The target was CyaY, a bacterial member of the frataxin family that takes part in iron-sulfur cluster assembly. The site lay across the face of its beta sheet, together with adjoining loops and a short helical turn.

Target sequence: MTDTEFLDHAEKLLLAVEQGCDRINDTTDADLDAQRSGGMVTITFPNRSQIVINLQKPLHEIWMAAQSGGYHYRLEDGAWKDTKGDGEFFAALTRDASRQSGMPLVFSAS

Starting sequence of the 76-residue helical minibinder: SLVARARTKREIVRAAVEVAARNLPEEAVSLRVALENVGKFSRESLLRYFRADLPYYPPEEARQLRELIEKLEALQ

A model of the two together, with the target as the first chain:
């Protein structure tokens, strides 16, 4: 995968995260604050905890830093998979965002 | 210098921010994010990033980053 292909796919992921936060805010009281800076999205929760998602171009990876820990994802077979085999990015984001918001939330690739 | 004094994972990442700040502003932004979250990422994760990022650095900054890589390798 080229750097350009990686950046195109990573941008779609970051946009899906931002759009997911908008949908959640429109349909729940979660009150997420999503801020975008270039290749990074920061989600701040009402309890002031954060999830930070940023692209890492030299590695062709997406990194996620959540209250539970730090994770790394690579694009495999059309999905962003944890480099240690612990699942898919949007499932992990759903888990950690739900925990940090205190309510069930859903993020997806769409 | 921050590079010479760096001893911990946090100090090494802070020094890397300063190495990048002058001539690599996009790298410096990414490294500040890493610094803010340094406790969540392992020594090995940071080594993978620094080694992969090294070819993007001009010669003087690359020399400083190599020193930080060596320090990070020595932490265990």
């Amino acid at each position: 995968m080229t750097d350009t292909e990686f950046l195109d796919h990573a941008e779609k992921l970051l946009l899906a995260v931002e759009q997911g936060c908008d949908r959640i805010n429109d349909t729940t009281d979660a009150d997420l604050d999503a801020q975008r800076s270039g290749g990074m999205v920061t989600i701040t929760f009402p309890n002031r905890s954060q999830i930070v998602i940023n692209l890492q171009k030299p590695l062709h990876e997406i990194w996620m830093a959540a209250q539970s820990g730090g994770y790394h994802y690579r694009l495999e077979d059309g999905a962003w998979k944890d480099t240690k085999g612990d699942g898919e990015f949007f499932a992990a984001l759903t888990r950690d965002a739900s925990r940090q918001s205190g309510m069930p939330l859903v993020f997806s690739a769409s | 210098s921050l590079v010479a004094r760096a001893r911990t994972k946090r100090e090494i990442v802070r020094a890397a921010v300063e190495v990048a700040a002058r001539n690599l502003p996009e790298e410096a932004v990414s490294l500040r994010v890493a610094l803010e979250n340094v406790g969540k990422f392992s020594r090995e994760s940071l080594l993978r990033y620094f080694r992969a990022d090294l070819p993007y650095y001009p010669p003087e900054e690359a020399r400083q980053l190599r020193e930080l890589i060596e320090k990070l390798e020595a932490l265990q």

On the target, Trp63, Ala65, Gly69, Gly70 and His72 formed a patch of aromatic and small residues, while Pro58 and Leu59 offered a nonpolar surface on the turn. The binder met the site with its second and third helices and the loop between them. Each step made one or two swaps in the current lead, meaning the best design so far, and was judged against it. All structures here, and every gain or loss described, are computational estimates rather than measurements.

The first step put glutamate in place of Asn37, a residue of the binder's second helix that rested against target Ala65. Predicted affinity fell sharply. The variant could not be placed reliably on the target, perhaps because a negative charge is costly beside a small nonpolar residue.

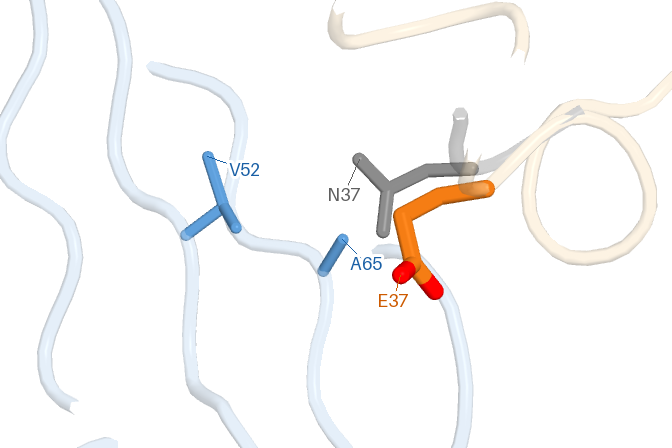
Glutamate in place of Asn37, laid onto the earlier pose near target Val52 and Ala65, with the old side chain gray, the new one orange and target residues blue. The close-ups each come from a single predicted structure, whose polar contacts are dashed; the text goes by what most predictions agree on, which may be fewer bonds.

Next came phenylalanine in place of both Asn37 and Ala52, the latter a third-helix residue tucked against target Pro58 and Leu59. The pair was predicted to be very damaging, and no dependable binding arrangement emerged. Either ring may have been too bulky, but their effects could not be separated.

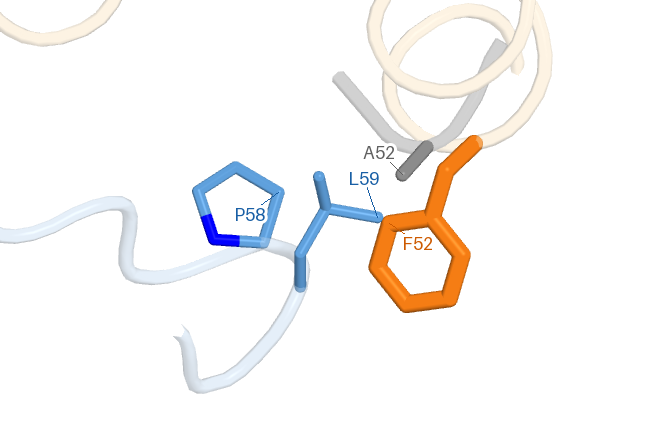
Phenylalanine in place of Ala52, beside target Pro58 and Leu59.

Another step combined glutamine in place of Lys40 with serine in place of Phe41. The lysine had touched target Gly69, while the phenylalanine, in the binder's loop, covered target Trp63, Ala65, Gly70 and His72. The modelled interface deteriorated badly, leaving no trustworthy pose. Loss of the ring's broad contact is a plausible cause, though the lysine swap may have contributed.

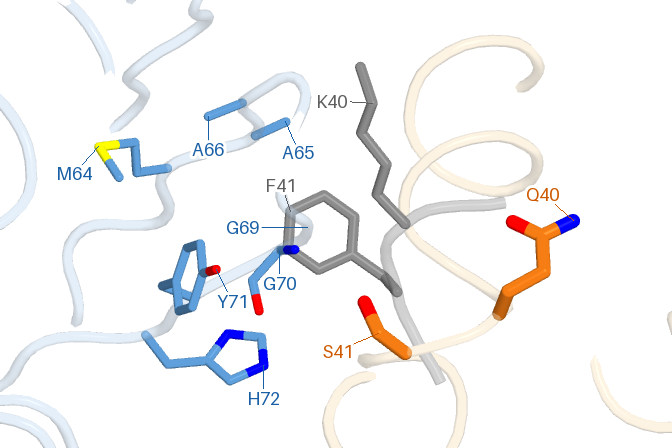
Glutamine in place of Lys40 and serine in place of Phe41, laid onto the earlier pose near target Ala65, Gly69 and His72.

Tryptophan in place of Ala52 was then tried alone, at the contact with target Pro58 and Leu59. This swap was expected to reduce affinity greatly. The binder's position became uncertain, suggesting that a space suited to a methyl group could not take an indole ring.

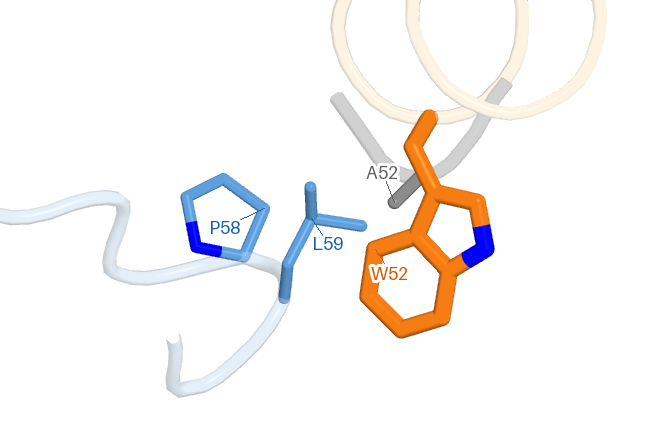
Tryptophan in place of Ala52, next to target Pro58 and Leu59.

On the binder's third helix, valine went in place of Ser45, which had hydrogen-bonded to target His72. Predicted affinity fell. The binder adopted a different pose, with the valine only grazing target Gln67, Ser68 and Gly69. A side chain unable to form hydrogen bonds probably suited this polar spot poorly.

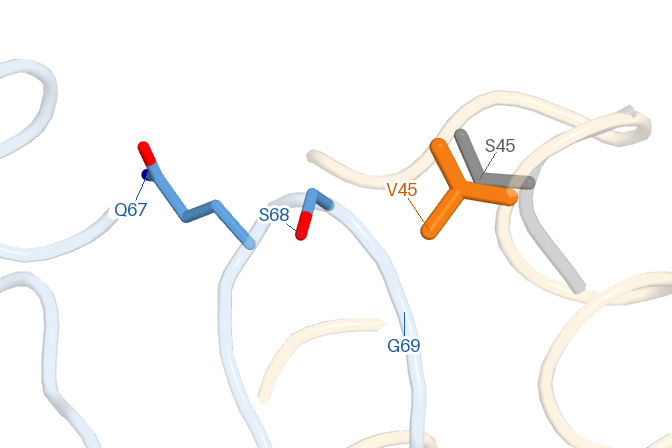
Valine in place of Ser45 near target Gln67, Ser68 and Gly69, with the old binder laid onto the new pose.

The starting design, still the current lead, next received tyrosine in place of Phe41 and methionine in place of Asp53. The phenylalanine had occupied the patch around target Trp63 and Ala65, and the aspartate had leaned on target Pro58 from the third helix. Predicted affinity rose substantially, and both swaps were carried forward. Tyrosine kept the ring's contacts and added a hydrogen bond to the backbone of target Ala65, while methionine stayed against target Pro58. The extra bond, a nonpolar partner for the proline, or both could explain the gain.

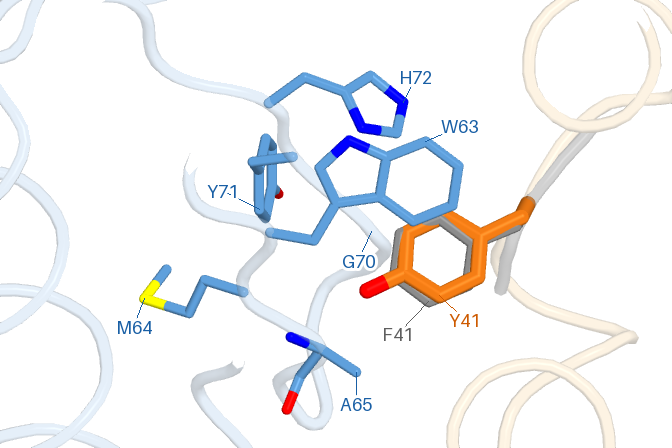
Tyrosine in place of Phe41, among target Trp63, Ala65, Gly70 and His72.

In this new lead, methionine in place of Lys40 was paired with alanine in place of Tyr56. The lysine had contacted target Ala65 and Gly69 and hydrogen-bonded to the Ala66 backbone; the third-helix tyrosine had lain against target Pro58 and bonded to Asp3. The swaps were predicted to destabilize the complex severely, and no reliable pose remained. Each removed a hydrogen-bonding group, so either could have been responsible.

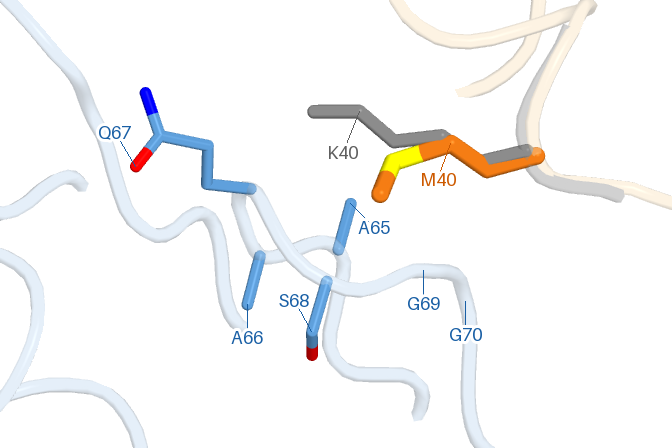
Methionine in place of Lys40, laid onto the earlier pose near target Ala65, Ala66 and Gly69.

Tryptophan in place of Tyr41 enlarged the ring that sat on target Trp63, Ala65, Gly70 and His72. The swap was expected to reduce affinity. In a shifted pose, the indole met target Ala65, Gly69 and Gly70 and bonded to the Ala66 backbone. The binder's second helix gained contacts, but its third lost some, including the salt bridge from Arg48 to target Glu61. The larger ring seems to have seated one helix at the other's expense.

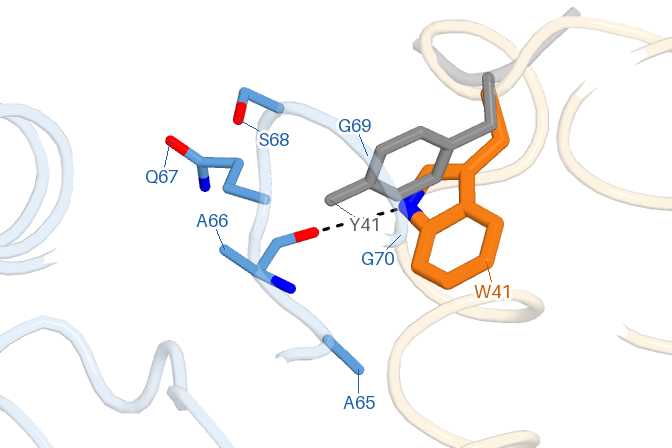
Tryptophan in place of Tyr41 near target Ala65, Ala66, Gly69 and Gly70, with the old binder laid onto the new pose.

Aspartate in place of Tyr41 and histidine in place of Tyr56 altered both the contact with the sheet and that with target Asp3 and Pro58. Predicted affinity dropped steeply, with no convincing placement of the binder. A short, charged side chain is probably a poor substitute for the loop's ring, although the histidine's share is unknown.

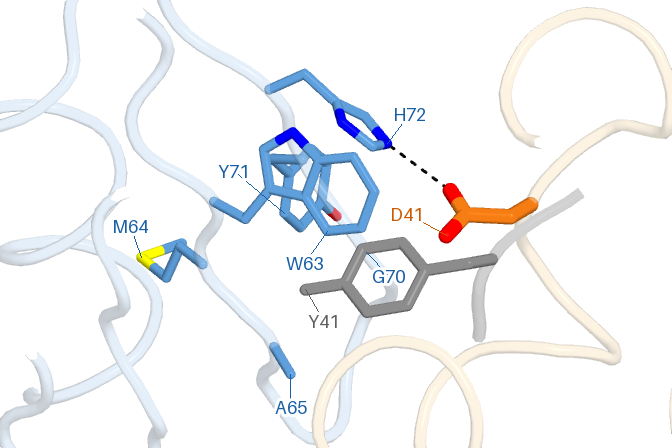
Aspartate in place of Tyr41, with target Trp63, Ala65, Gly70 and His72.

On the second helix, valine was put in place of Ser30, a hydrogen-bond partner of target Gln56. The modelled interface deteriorated markedly. The binder shifted, and the valine lay against target Ser98 and Pro104. The serine's hydroxyl may have helped keep the helix aligned.

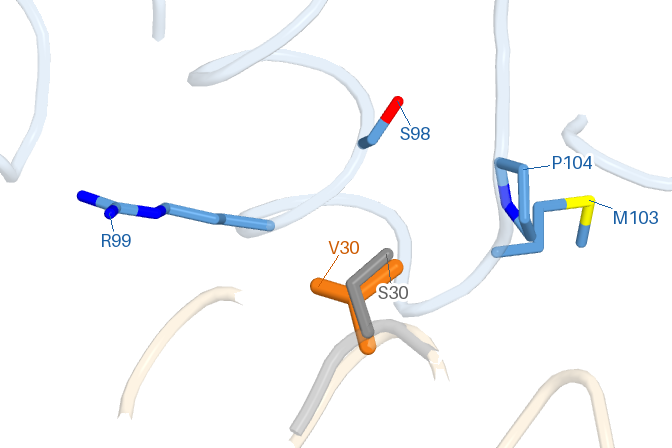
Valine in place of Ser30 near target Ser98 and Pro104, with the old binder laid onto the new pose.

Isoleucine in place of Val13 added one carbon to a first-helix residue that had no lasting contact with the target. It was predicted to be highly damaging. The isoleucine made no lasting contact either, so the interface does not explain this result.

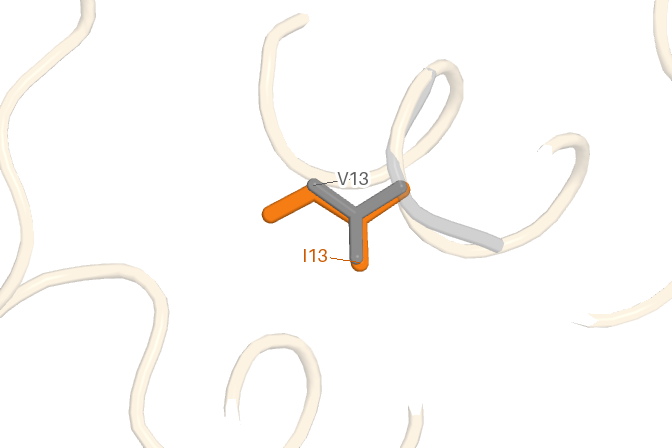
Isoleucine in place of Val13, with no target residue near enough to draw.

The following step set methionine in place of Glu26, which brushed target Lys57 from the second helix, and phenylalanine in place of Met53, which rested on target Pro58. Together they were expected to reduce affinity considerably. The new methionine only skimmed target Gly39, and the phenylalanine found no consistent partner. Losing the proline contact or the glutamate's charge may have mattered.

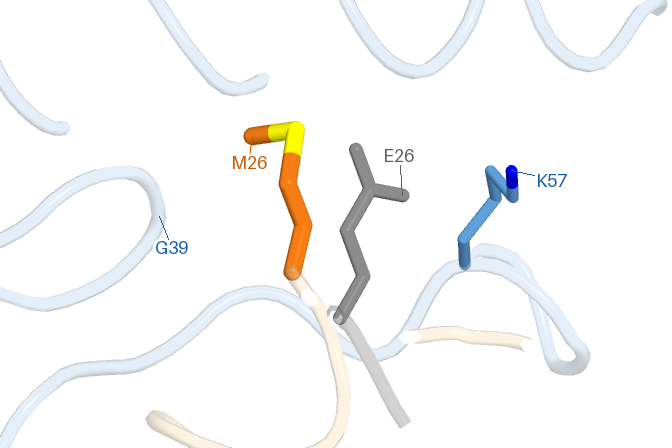
Methionine in place of Glu26, with target Gly39 and Lys57.

Glutamine in place of Ser45 offered a longer polar side chain where serine had bonded to target His72. Predicted affinity fell a long way, and the pose was unresolved. Polarity alone was apparently not enough here, and glutamine may have been too long.

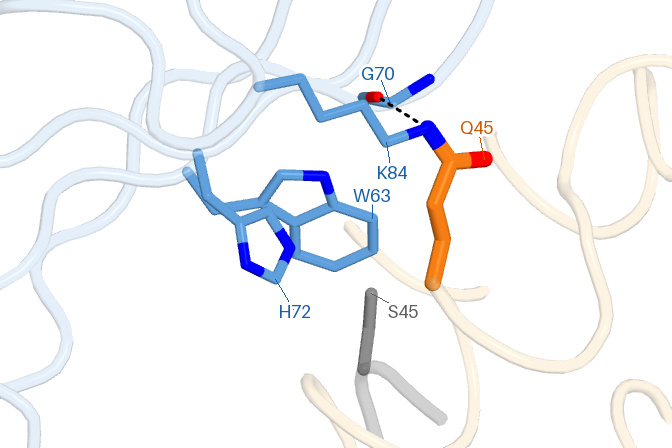
Glutamine in place of Ser45, near target Trp63, His72 and Lys84.

Tyrosine was then placed on the third helix in place of Arg48, which had lain along target Leu59 and formed a salt bridge with Glu61. This was predicted to destabilize the complex strongly. No clear binding mode survived, plausibly because a neutral ring cannot replace the pairing of opposite charges.

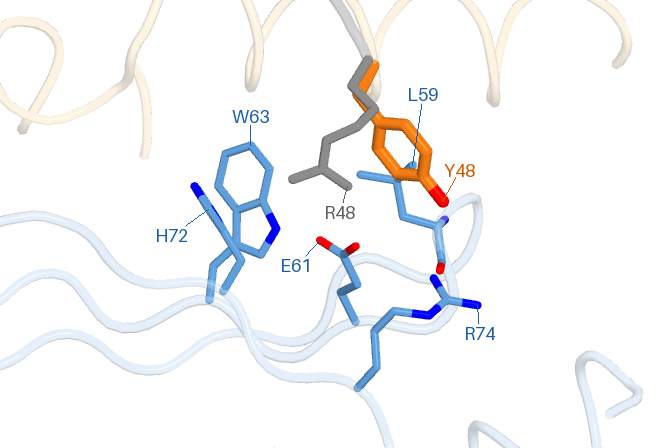
Tyrosine in place of Arg48, laid onto the earlier pose near target Leu59 and Glu61.

Serine in place of Asn37 came with arginine in place of Tyr41, changing two binder residues that touched target Ala65. The modelled interface deteriorated severely, and new contacts could not be assigned with confidence. Flexible, charged arginine may have fitted the ring's patch poorly, but the serine could also have played a part.

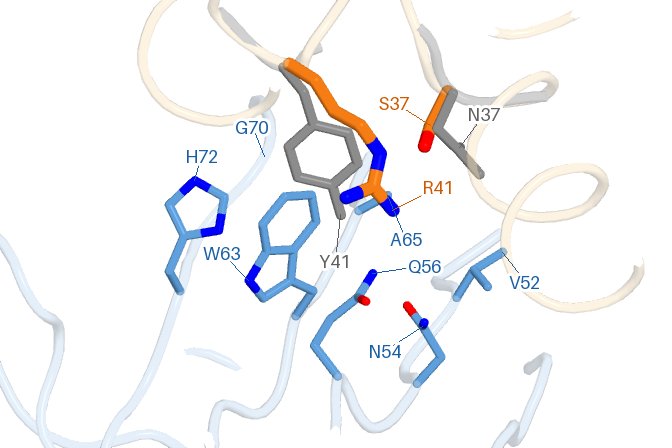
Serine in place of Asn37 and arginine in place of Tyr41, laid onto the earlier pose near target Trp63, Ala65 and His72.

Arginine in place of Tyr41, the ring on the sheet, was also combined with glutamate in place of Arg48, the partner of target Glu61. A large fall in predicted affinity followed, again without a credible pose. Besides removing the ring, this step probably set two negative charges against each other.

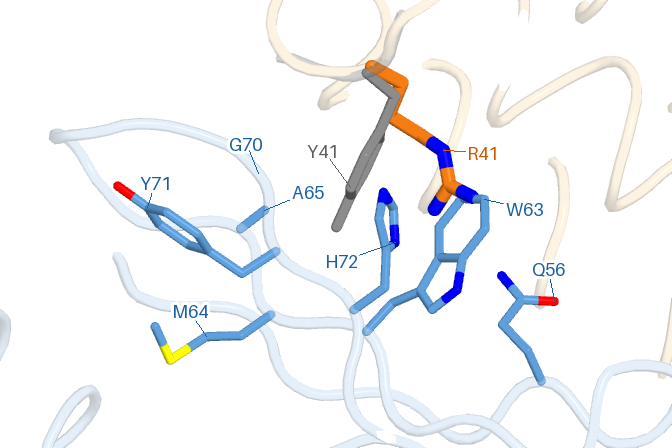
Arginine in place of Tyr41, laid onto the earlier pose near target Trp63, Ala65, Gly70 and His72.

Aspartate in place of Ser45 brought a negative charge to the position that bonded to target His72. The swap was predicted to be advantageous, and the variant became the current lead. The aspartate bonded to that histidine through its own backbone and formed a salt bridge with target Lys84. Elsewhere, binder Ser30 gained contact with target Val52, and binder Val33 with target Ala66. Unlike valine or glutamine, aspartate combined a short side chain with a charge complementary to the lysine, which likely explains the difference.

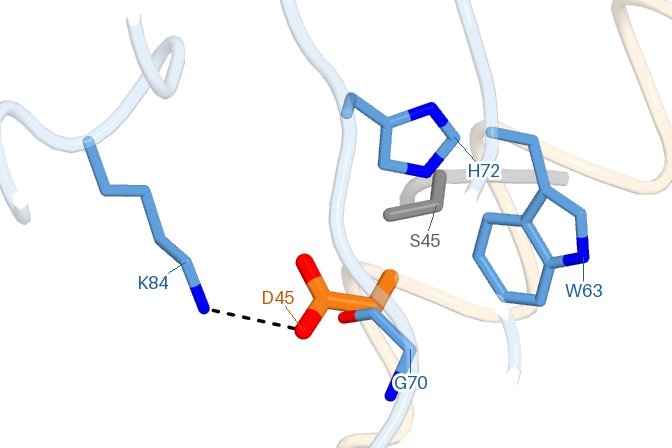
Aspartate in place of Ser45, near target Trp63, His72 and Lys84.

Tyrosine was tried in place of Asn37, which in this lead lay against target Gln67. It was expected to reduce affinity sharply. The tyrosine kept that contact and added a hydrogen bond to the same glutamine, so its contacts do not account for the loss.

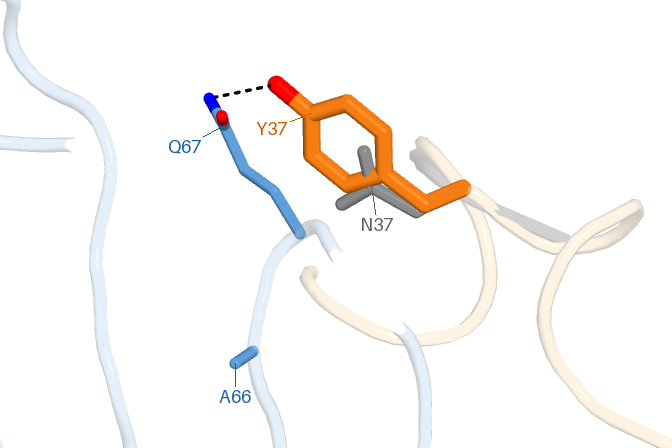
Tyrosine in place of Asn37, beside target Ala66 and Gln67.

The best design overall carried tyrosine in place of Phe41, aspartate in place of Ser45 and methionine in place of Asp53. Its predicted affinity was far above that of the start, and its interface was modelled with confidence.

Final sequence: SLVARARTKREIVRAAVEVAARNLPEEAVSLRVALENVGKYSREDLLRYFRAMLPYYPPEEARQLRELIEKLEALQ

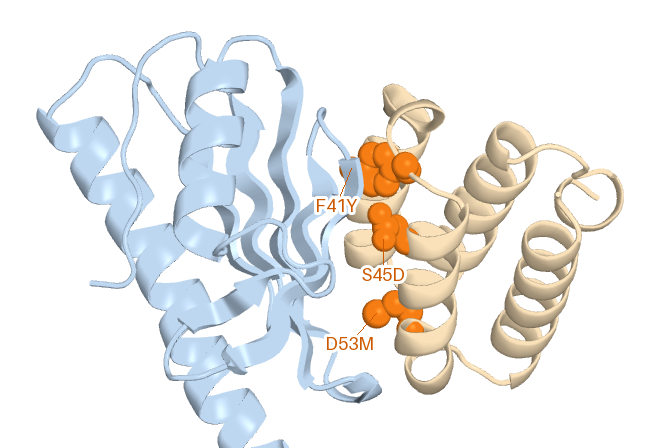
The whole final complex, with the target pale blue, the binder pale orange and side chains that differ from the start as orange spheres.

Against CyaY, the predictions favor an aromatic ring at binder position 41, ideally tyrosine, which in the final model covered target Trp63, Ala65, Gly69 and Gly70 and bonded to the backbone of Ala66 and Gly69. They also favor complementary charges on the third helix: aspartate at 45 for target Lys84, and arginine at 48 for target Glu61. Toward the target's helical turn, the preferred binder has a small alanine at 52 against target Leu59 and a tyrosine at 56 against target Pro58, though that tyrosine was never swapped alone. Methionine at 53 belongs to the favored combination, but it was not isolated and was not among the final contacts. On the second helix, the predictions support keeping the compact, polar Ser30 and Asn37.

They argue against bulk at binder positions 37 and 52, valine at 30 or 45, glutamine at 45 and loss of the positive charge at 48. At 41, they disfavor tryptophan and, on the evidence of paired swaps, small or charged side chains.